Nanobody variants against a Gordonia helicase associated domain-containing protein

The target was a helicase associated domain-containing protein from Gordonia, possibly a single domain of it.

Target sequence: MSSYEKRFEAGIAHLHRYVAVHGSSSPPHGSMINGFRVGSWVGSRRTEYRGGRLSAERIRRIETEFPDWRWTIRTRT

Starting nanobody, numbered sequentially rather than by an antibody scheme: QVQLQESGGGLVQAGDSLRLSCAASGRISSNIIMGWFRQAPGKEREFVAASDSNNTYRDSVKGRFTISRNNAKNTVYLQMNSLKPEDTAVYYCVALNEYYDSSTDVYRGTLYWGQGTQVTVSS

Here is the predicted structure of the unmutated complex.
Amino acid sequence: MSSYEKRFEAGIAHLHRYVAVHGSSSPPHGSMINGFRVGSWVGSRRTEYRGGRLSAERIRRIETEFPDWRWTIRTRT
Amino acid sequence: QVQLQESGGGLVQAGDSLRLSCAASGRISSNIIMGWFRQAPGKEREFVAASDSNNTYRDSVKGRFTISRNNAKNTVYLQMNSLKPEDTAVYYCVALNEYYDSSTDVYRGTLYWGQGTQVTVSS
């Protein structure tokens, strides 16, 4: 398994842990869980999605694993 | 895969107690984390409690709710005391099945959700 694939799987696992403790798959930027920068990981996937760089397989995986996942987030002012 | 069976919901009056149970079955790792979430009508789903190496609680339930676990049965309990109308919600059991996959050197985890059990607290 490639280094990129390992990092993707680690992100999925830690986001599940974040959901288990916080109830949301949309952690604020800078959020950490178990030493993992889960907020940055989510942001990176959203950026990849908007740029057409996220594979259909990975899109499907994320949407299946996190029913409350959002590709865009509402910004409070 | 993991299956979750919730029980114990109902209609009670403010100040009453209620005990929720959730049994996990299927492919269960030694590192499974179990807990409870809730969702009131028109609100986002919110964390209530988790049973891992330390019990963690939402601030608004601390001192009133107690999570406990029977590891032999892979069952988690939520004892809810001094119930309030704002505790009214569908309560969901969750299980996080985590393991280290030594064959691929990958950390893995999947979060499973129960179907929910209704708790209604009248004033």

All structures and binding outcomes here were computed, and none was measured.

1. Ser29Phe/Gly109Ala changed the starting binder at Ser29 in CDR1, which had no steady target contact, and Gly109 in CDR3, which grazed target Ala13 and His16. The modelled complex seemed more tightly bound, and this variant became the template for further replacements. Ala109 packed against target Ala13 while Phe29 stayed clear, suggesting that the added methyl filled a small gap beside the helix.

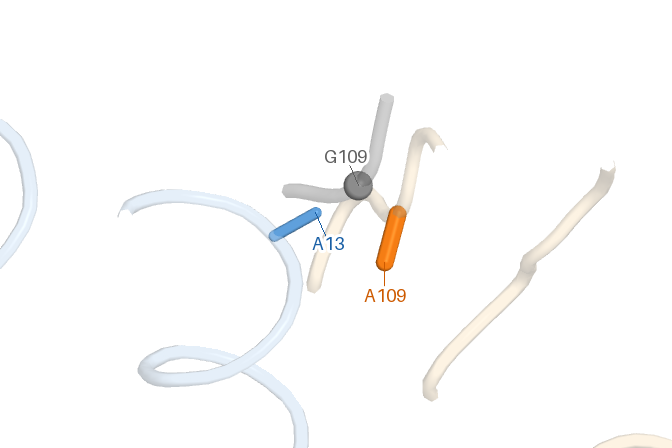
Binder Gly109Ala beside target Ala13, with old side chains gray, new ones orange and target residues blue. The close-ups each come from a single predicted structure, whose polar contacts are dashed; the description keeps to bonds found in a majority of the models.

2. Thr104Asp/Val106Ala/Leu111Arg altered CDR3, where Thr104 brushed target Lys6, Val106 rested on target Lys6 and Glu9, and Leu111 covered target His16, Val19 and Ala20. The predicted outcome was a decline, so the template stood. Asp104 packed on target Met1, which Ala106 only grazed, and Arg111 hydrogen-bonded to target His16 and the Glu65 backbone. New polar contacts, including some from CDR2, apparently did not repay the lost nonpolar packing.

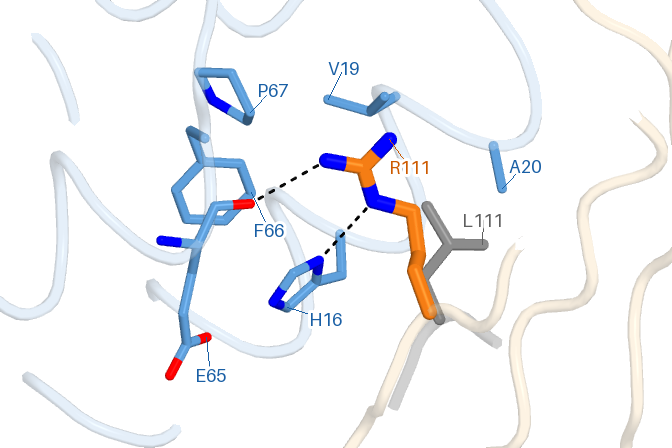
Binder Leu111Arg with target His16, Val19, Ala20 and Glu65.

3. Asp52Ile/Tyr107Asn/Ala109Asp replaced a CDR2 residue that grazed target Val21, the tyrosine lying on target Ala13 and His14, and the alanine against target Ala13. In the model, this left the binder far worse at binding, with no reliable placement. Removing an aromatic ring and putting a charge beside a target methyl were both plausible causes.

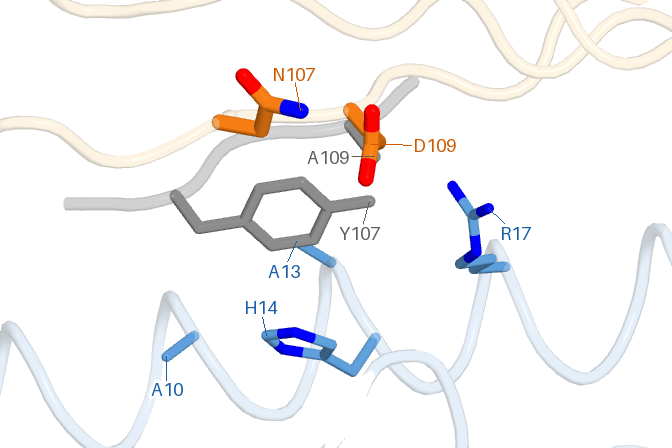
Binder Tyr107Asn/Ala109Asp overlaid on the template's pose near target Ala13 and His14.

4. Ile33Val/Thr56Asn/Thr104Asp changed residues that respectively packed on target Arg17, grazed target Val21 and brushed target Lys6. The variant was predicted to bind better and became the template. Val33 lightly touched target Arg17, Ala20 and Val21, Asn56 skimmed target Val21 and His22, and Asp104 packed on target Met1. Binder Asp52 gained a salt bridge to target Arg17. That pairing may have helped, although it had also appeared in variant 2.

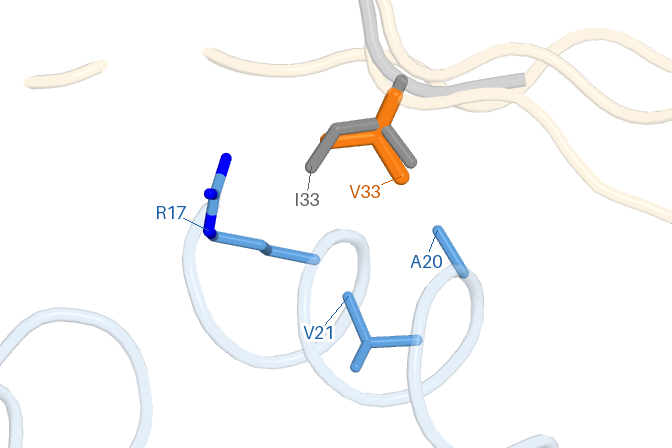
Binder Ile33Val with target Arg17, Ala20 and Val21.

5. Leu96Ile/Asp105Glu/Tyr107Val altered CDR3's packing on target His16 and Arg17, its salt bridge to target Lys6, and its cover over target Ala13 and His14. In short, the prediction was far worse, and no dependable pose emerged. Charge was preserved, so side-chain shape and reach probably mattered.

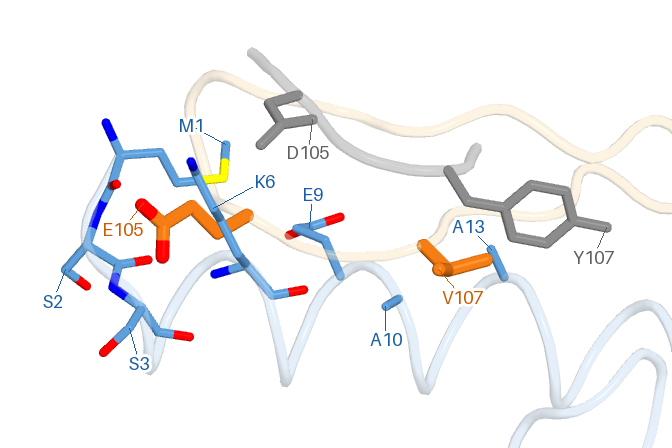
Binder Tyr107Val/Asp105Glu overlaid on the template's pose near target Lys6, Ala10 and Ala13.

6. Asp105Gly/Tyr107Asp removed the acid paired with target Lys6 and the ring on target Ala13 and His14. The predicted complex seemed more loosely bound. Gly105 made no steady contact, Asp107 kept only target His14, and binder Asp104 left target Met1. Packing shifted elsewhere, but apparently could not offset the lost salt bridge and aromatic surface.

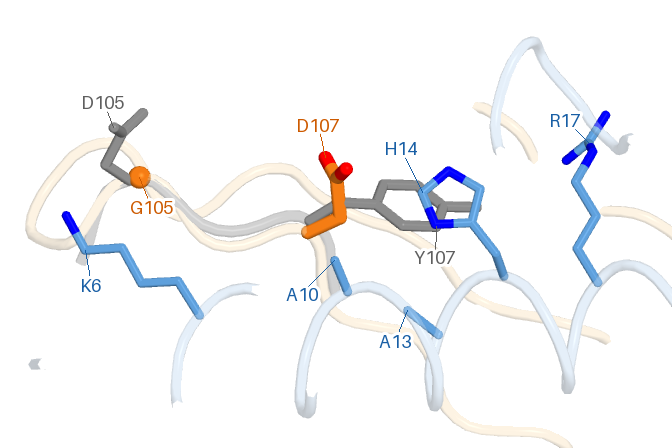
Binder Tyr107Asp/Asp105Gly with target Lys6, Ala13 and His14.

7. Asn56Asp/Tyr107Asp/Arg108Lys changed a light contact with target Val21 and His22, the ring over target Ala13 and His14, and a salt bridge to target Glu9. The computed outcome was a steep decline, without a trustworthy pose. Asp107 had been compatible with a pose in variant 6, so the added CDR2 charge or lysine's shorter reach may have contributed.

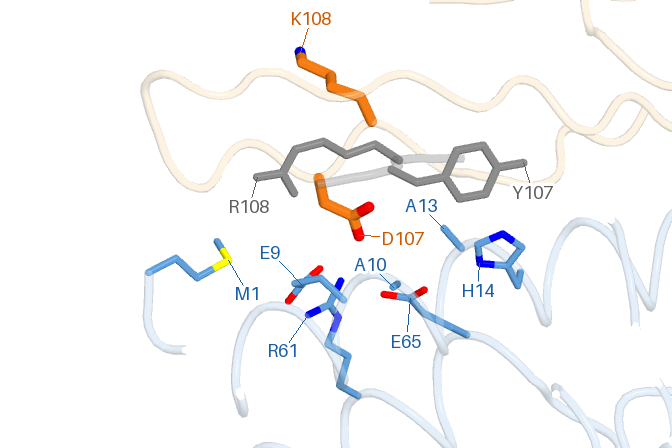
Binder Tyr107Asp/Arg108Lys overlaid on the template's pose near target Glu9, Ala13 and His14.

8. Ala50Phe/Asp52Trp/Asn56Ile/Leu96Ala replaced the CDR2 residues around target Val21, including the acid paired with target Arg17, and the leucine on target His16 and Arg17. The model left this binder much poorer at binding and could not place it reliably. The large rings probably crowded target Val21, while target Arg17 stood to lose both charge pairing and packing.

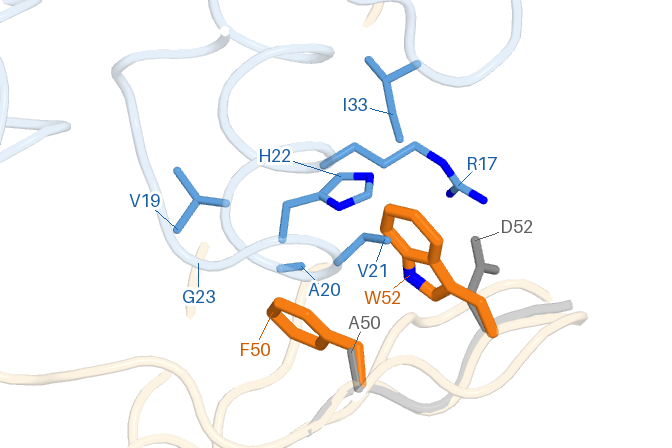
Binder Asp52Trp/Ala50Phe overlaid on the template's pose near target Arg17, Ala20 and Val21.

9. Asp52Phe/Asn56Val/Asp104Lys/Tyr107Leu changed the binder's contacts with target Arg17 and Val21, Val21 and His22, Met1, and Ala13 and His14, respectively. It was predicted to bind far more weakly than the template, and its placement was uncertain. Losing acids and adding a lysine may have suited this basic target face poorly, though the tyrosine was also gone.

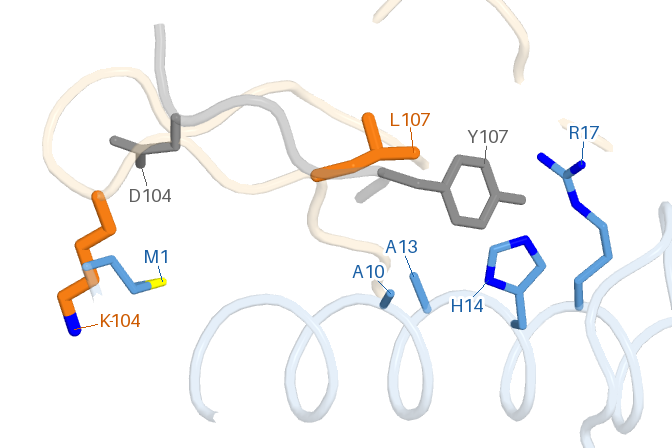
Binder Tyr107Leu/Asp104Lys with target Met1, Ala13 and His14.

10. Ala50Val/Asp105Ala/Ala109Met enlarged the alanines against target Val21 and Ala13 and removed the acid paired with target Lys6. The prediction, summed up, was much worse, with no credible pose. Variant 6 had retained a pose without that acid, which pointed toward crowding at one or both alanine sites.

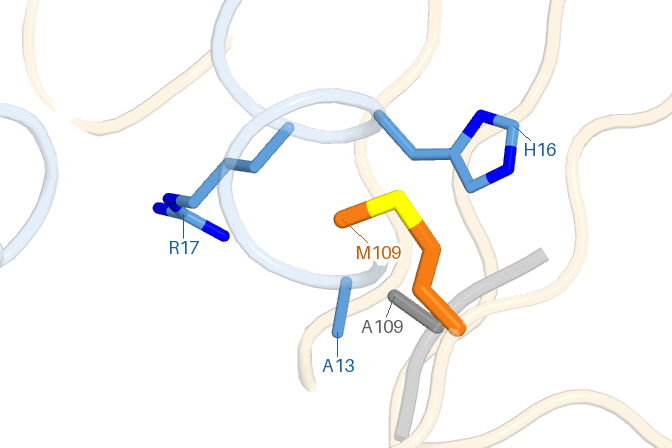
Binder Ala109Met overlaid on the template's pose near target Ala13, His16 and Arg17.

11. Val33Ile/Asp104Ser changed the valine skimming target Arg17, Ala20 and Val21 and the aspartate on target Met1. The modelled complex seemed less tightly held. Ile33 packed on target Arg17 again, Ser104 only brushed target Met1 and Lys6, and binder Arg108 came close to the like-charged target Arg61. Repulsion or the missing acid could have explained the decline, but neither replacement was tested alone.

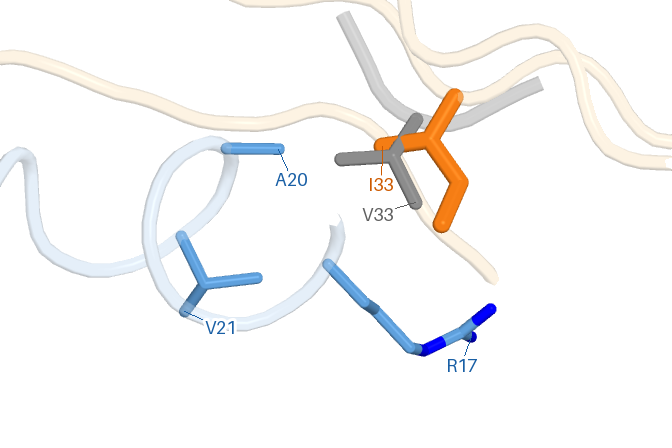
Binder Val33Ile with target Arg17, Ala20 and Val21.

12. Ile32Leu/Ala50Ser/Asn54Thr/Ser102Tyr replaced Ala50, which packed on target Val21, and three residues without steady target contacts. The predicted outcome was an improvement, making this the template. Ser50 kept the packing and hydrogen-bonded to the target Val21 backbone, while the others still made no steady contact. A small hydroxyl reaching the backbone near the helix end was the likeliest explanation, though it was not isolated.

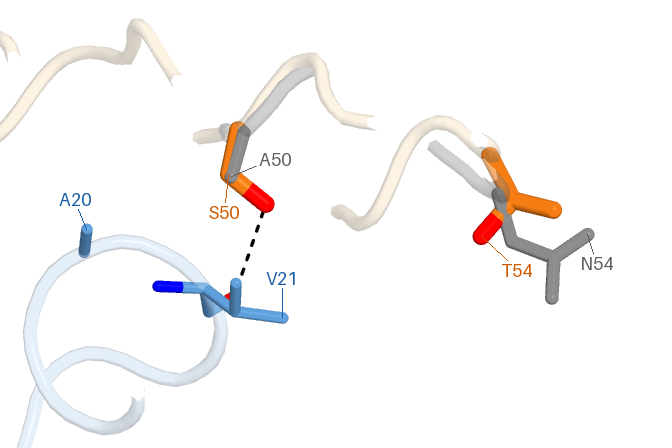
Binder Ala50Ser/Asn54Thr with target Ala20 and Val21.

13. Leu96Phe/Ala109Phe put rings in place of the leucine on target His16 and Arg17 and the alanine on target Ala13. In the model, the binder became far worse at binding. Phe96 added target Ala20, and Phe109 added target Ile12 and His16. However, binder Phe37, Asp104 and Val106 lost their packing on target Gly23, Met1 and Glu9, respectively. Bulk in the middle seemed to pry both ends loose.

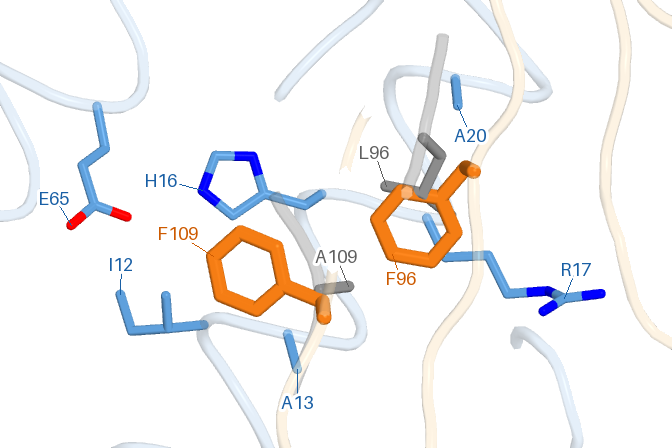
Binder Leu96Phe/Ala109Phe with target Ile12, Ala13, His16, Arg17 and Ala20.

14. Asp52Gly/Asn56Thr/Ala109Gly/Leu111Tyr changed the acid paired with target Arg17, a light touch on target Val21, the methyl on target Ala13, and the leucine on target Val19 and Ala20. Predicted binding fell far below the template's, with no reliable pose. Thr56 and Gly109 had been tolerated in the starting binder, so suspicion fell on the lost acid and the bulky tyrosine.

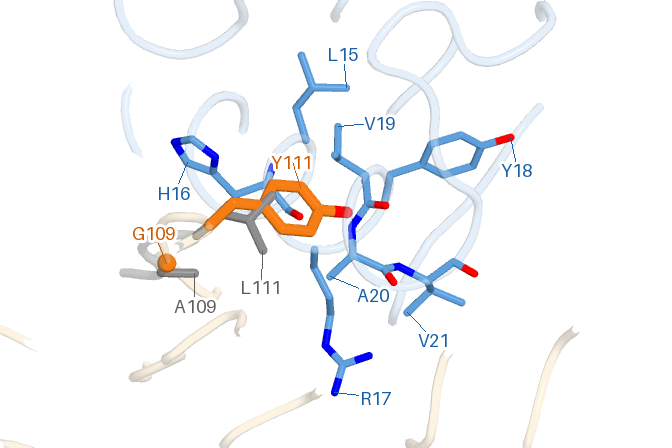
Binder Leu111Tyr/Ala109Gly overlaid on the template's pose near target His16, Val19 and Ala20.

15. Leu96Thr/Asp105Ser shortened the residues packed on target His16 and Arg17 and paired with target Lys6. In brief, the computed result was far worse. Thr96 merely grazed target His16, Arg17 and Ala20, and Ser105 brushed target Lys6 without a salt bridge. New packing by binder Val33 and Glu98 on target Arg17 apparently could not compensate.

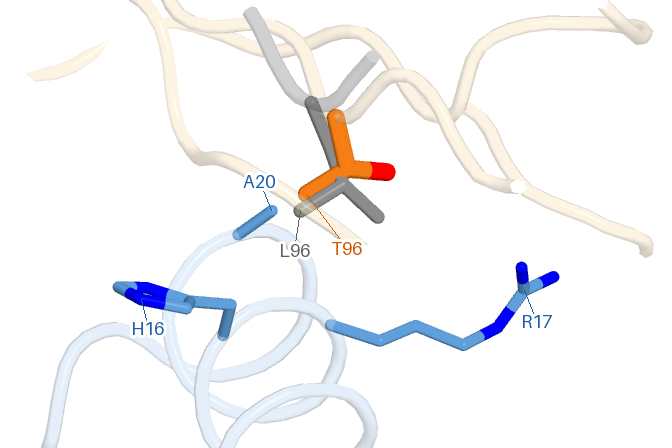
Binder Leu96Thr with target His16, Arg17 and Ala20.

16. Glu98Phe/Tyr107His/Arg108Asp replaced the partners of target Arg17, Ala13 and His14, and Glu9, respectively. The predicted complex seemed far more loosely bound and had no dependable arrangement. Phenylalanine could not balance the arginine's charge, and Asp108 would probably have repelled target Glu9.

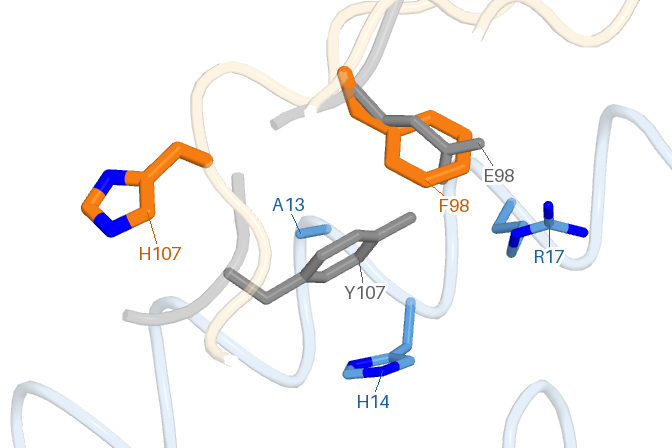
Binder Tyr107His/Glu98Phe overlaid on the template's pose near target Ala13, His14 and Arg17.

17. Ser50Trp/Leu96Met/Arg108Leu changed the hydrogen bond to target Val21, the packing on target His16 and Arg17, and the salt bridge to target Glu9. The modelled outcome was a large decline, with placement unresolved. Tryptophan probably overfilled a tight site, and leucine offered the target's acid no partner.

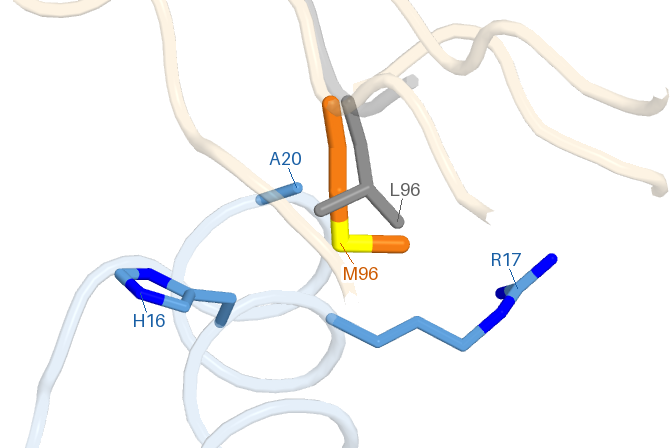
Binder Leu96Met overlaid on the template's pose near target His16, Arg17 and Ala20.

18. Ser50Ala/Leu96Lys/Asp104Ser/Ala109Pro replaced residues contacting target Val21, His16 and Arg17, Met1, and Ala13, respectively. The model left the binder much worse at binding, without a convincing pose. Lysine beside target Arg17 was likely repulsive, and proline may have distorted CDR3.

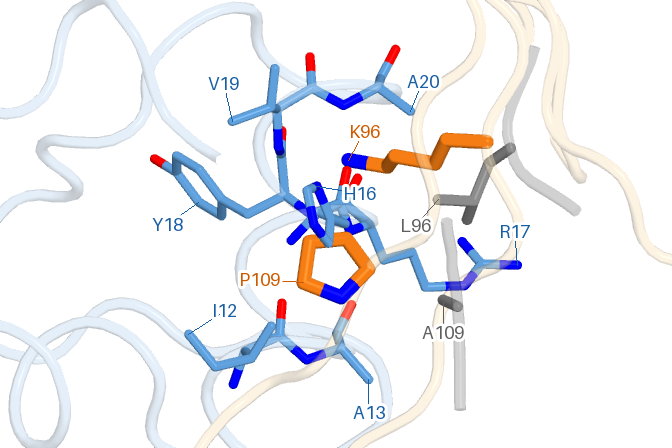
Binder Leu96Lys/Ala109Pro overlaid on the template's pose near target Ala13, His16 and Arg17.

Variant 12 was the best overall, combining its replacements with those of variants 1 and 4. It was predicted to bind far better than the starting design, with moderate confidence in the interface.

Final sequence: QVQLQESGGGLVQAGDSLRLSCAASGRIFSNLVMGWFRQAPGKEREFVASSDSTNNYRDSVKGRFTISRNNAKNTVYLQMNSLKPEDTAVYYCVALNEYYDYSDDVYRATLYWGQGTQVTVSS

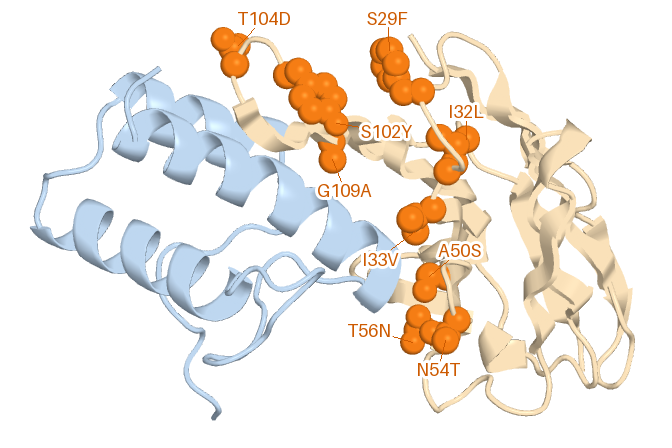
The final complex, with the target pale blue, the binder pale orange and side chains differing from the start as orange spheres.

The predictions favored a binder matching the charges along the target's helical face: Asp105 for target Lys6, Arg108 for target Glu9, and Asp52 and Glu98 for target Arg17. Packing came from binder Tyr107 on target Ala13 and His14, Leu96 on target His16 and Arg17, and Leu111 on target Val19 and Ala20. Binder Asp104 and Val106 held the end at target Met1 and Glu9, while framework Phe37 and Phe47 covered target Val21 to Gly23. Small side chains suited the close approaches, with binder Ala109 against target Ala13 and Ser50 at the target Val21 backbone.

The predictions disfavored bulk at binder positions 50 and 109, loss of the salt bridges, and every variant that replaced Leu96, Tyr107 or Leu111. Because replacements always came in groups, these preferences remained inferences.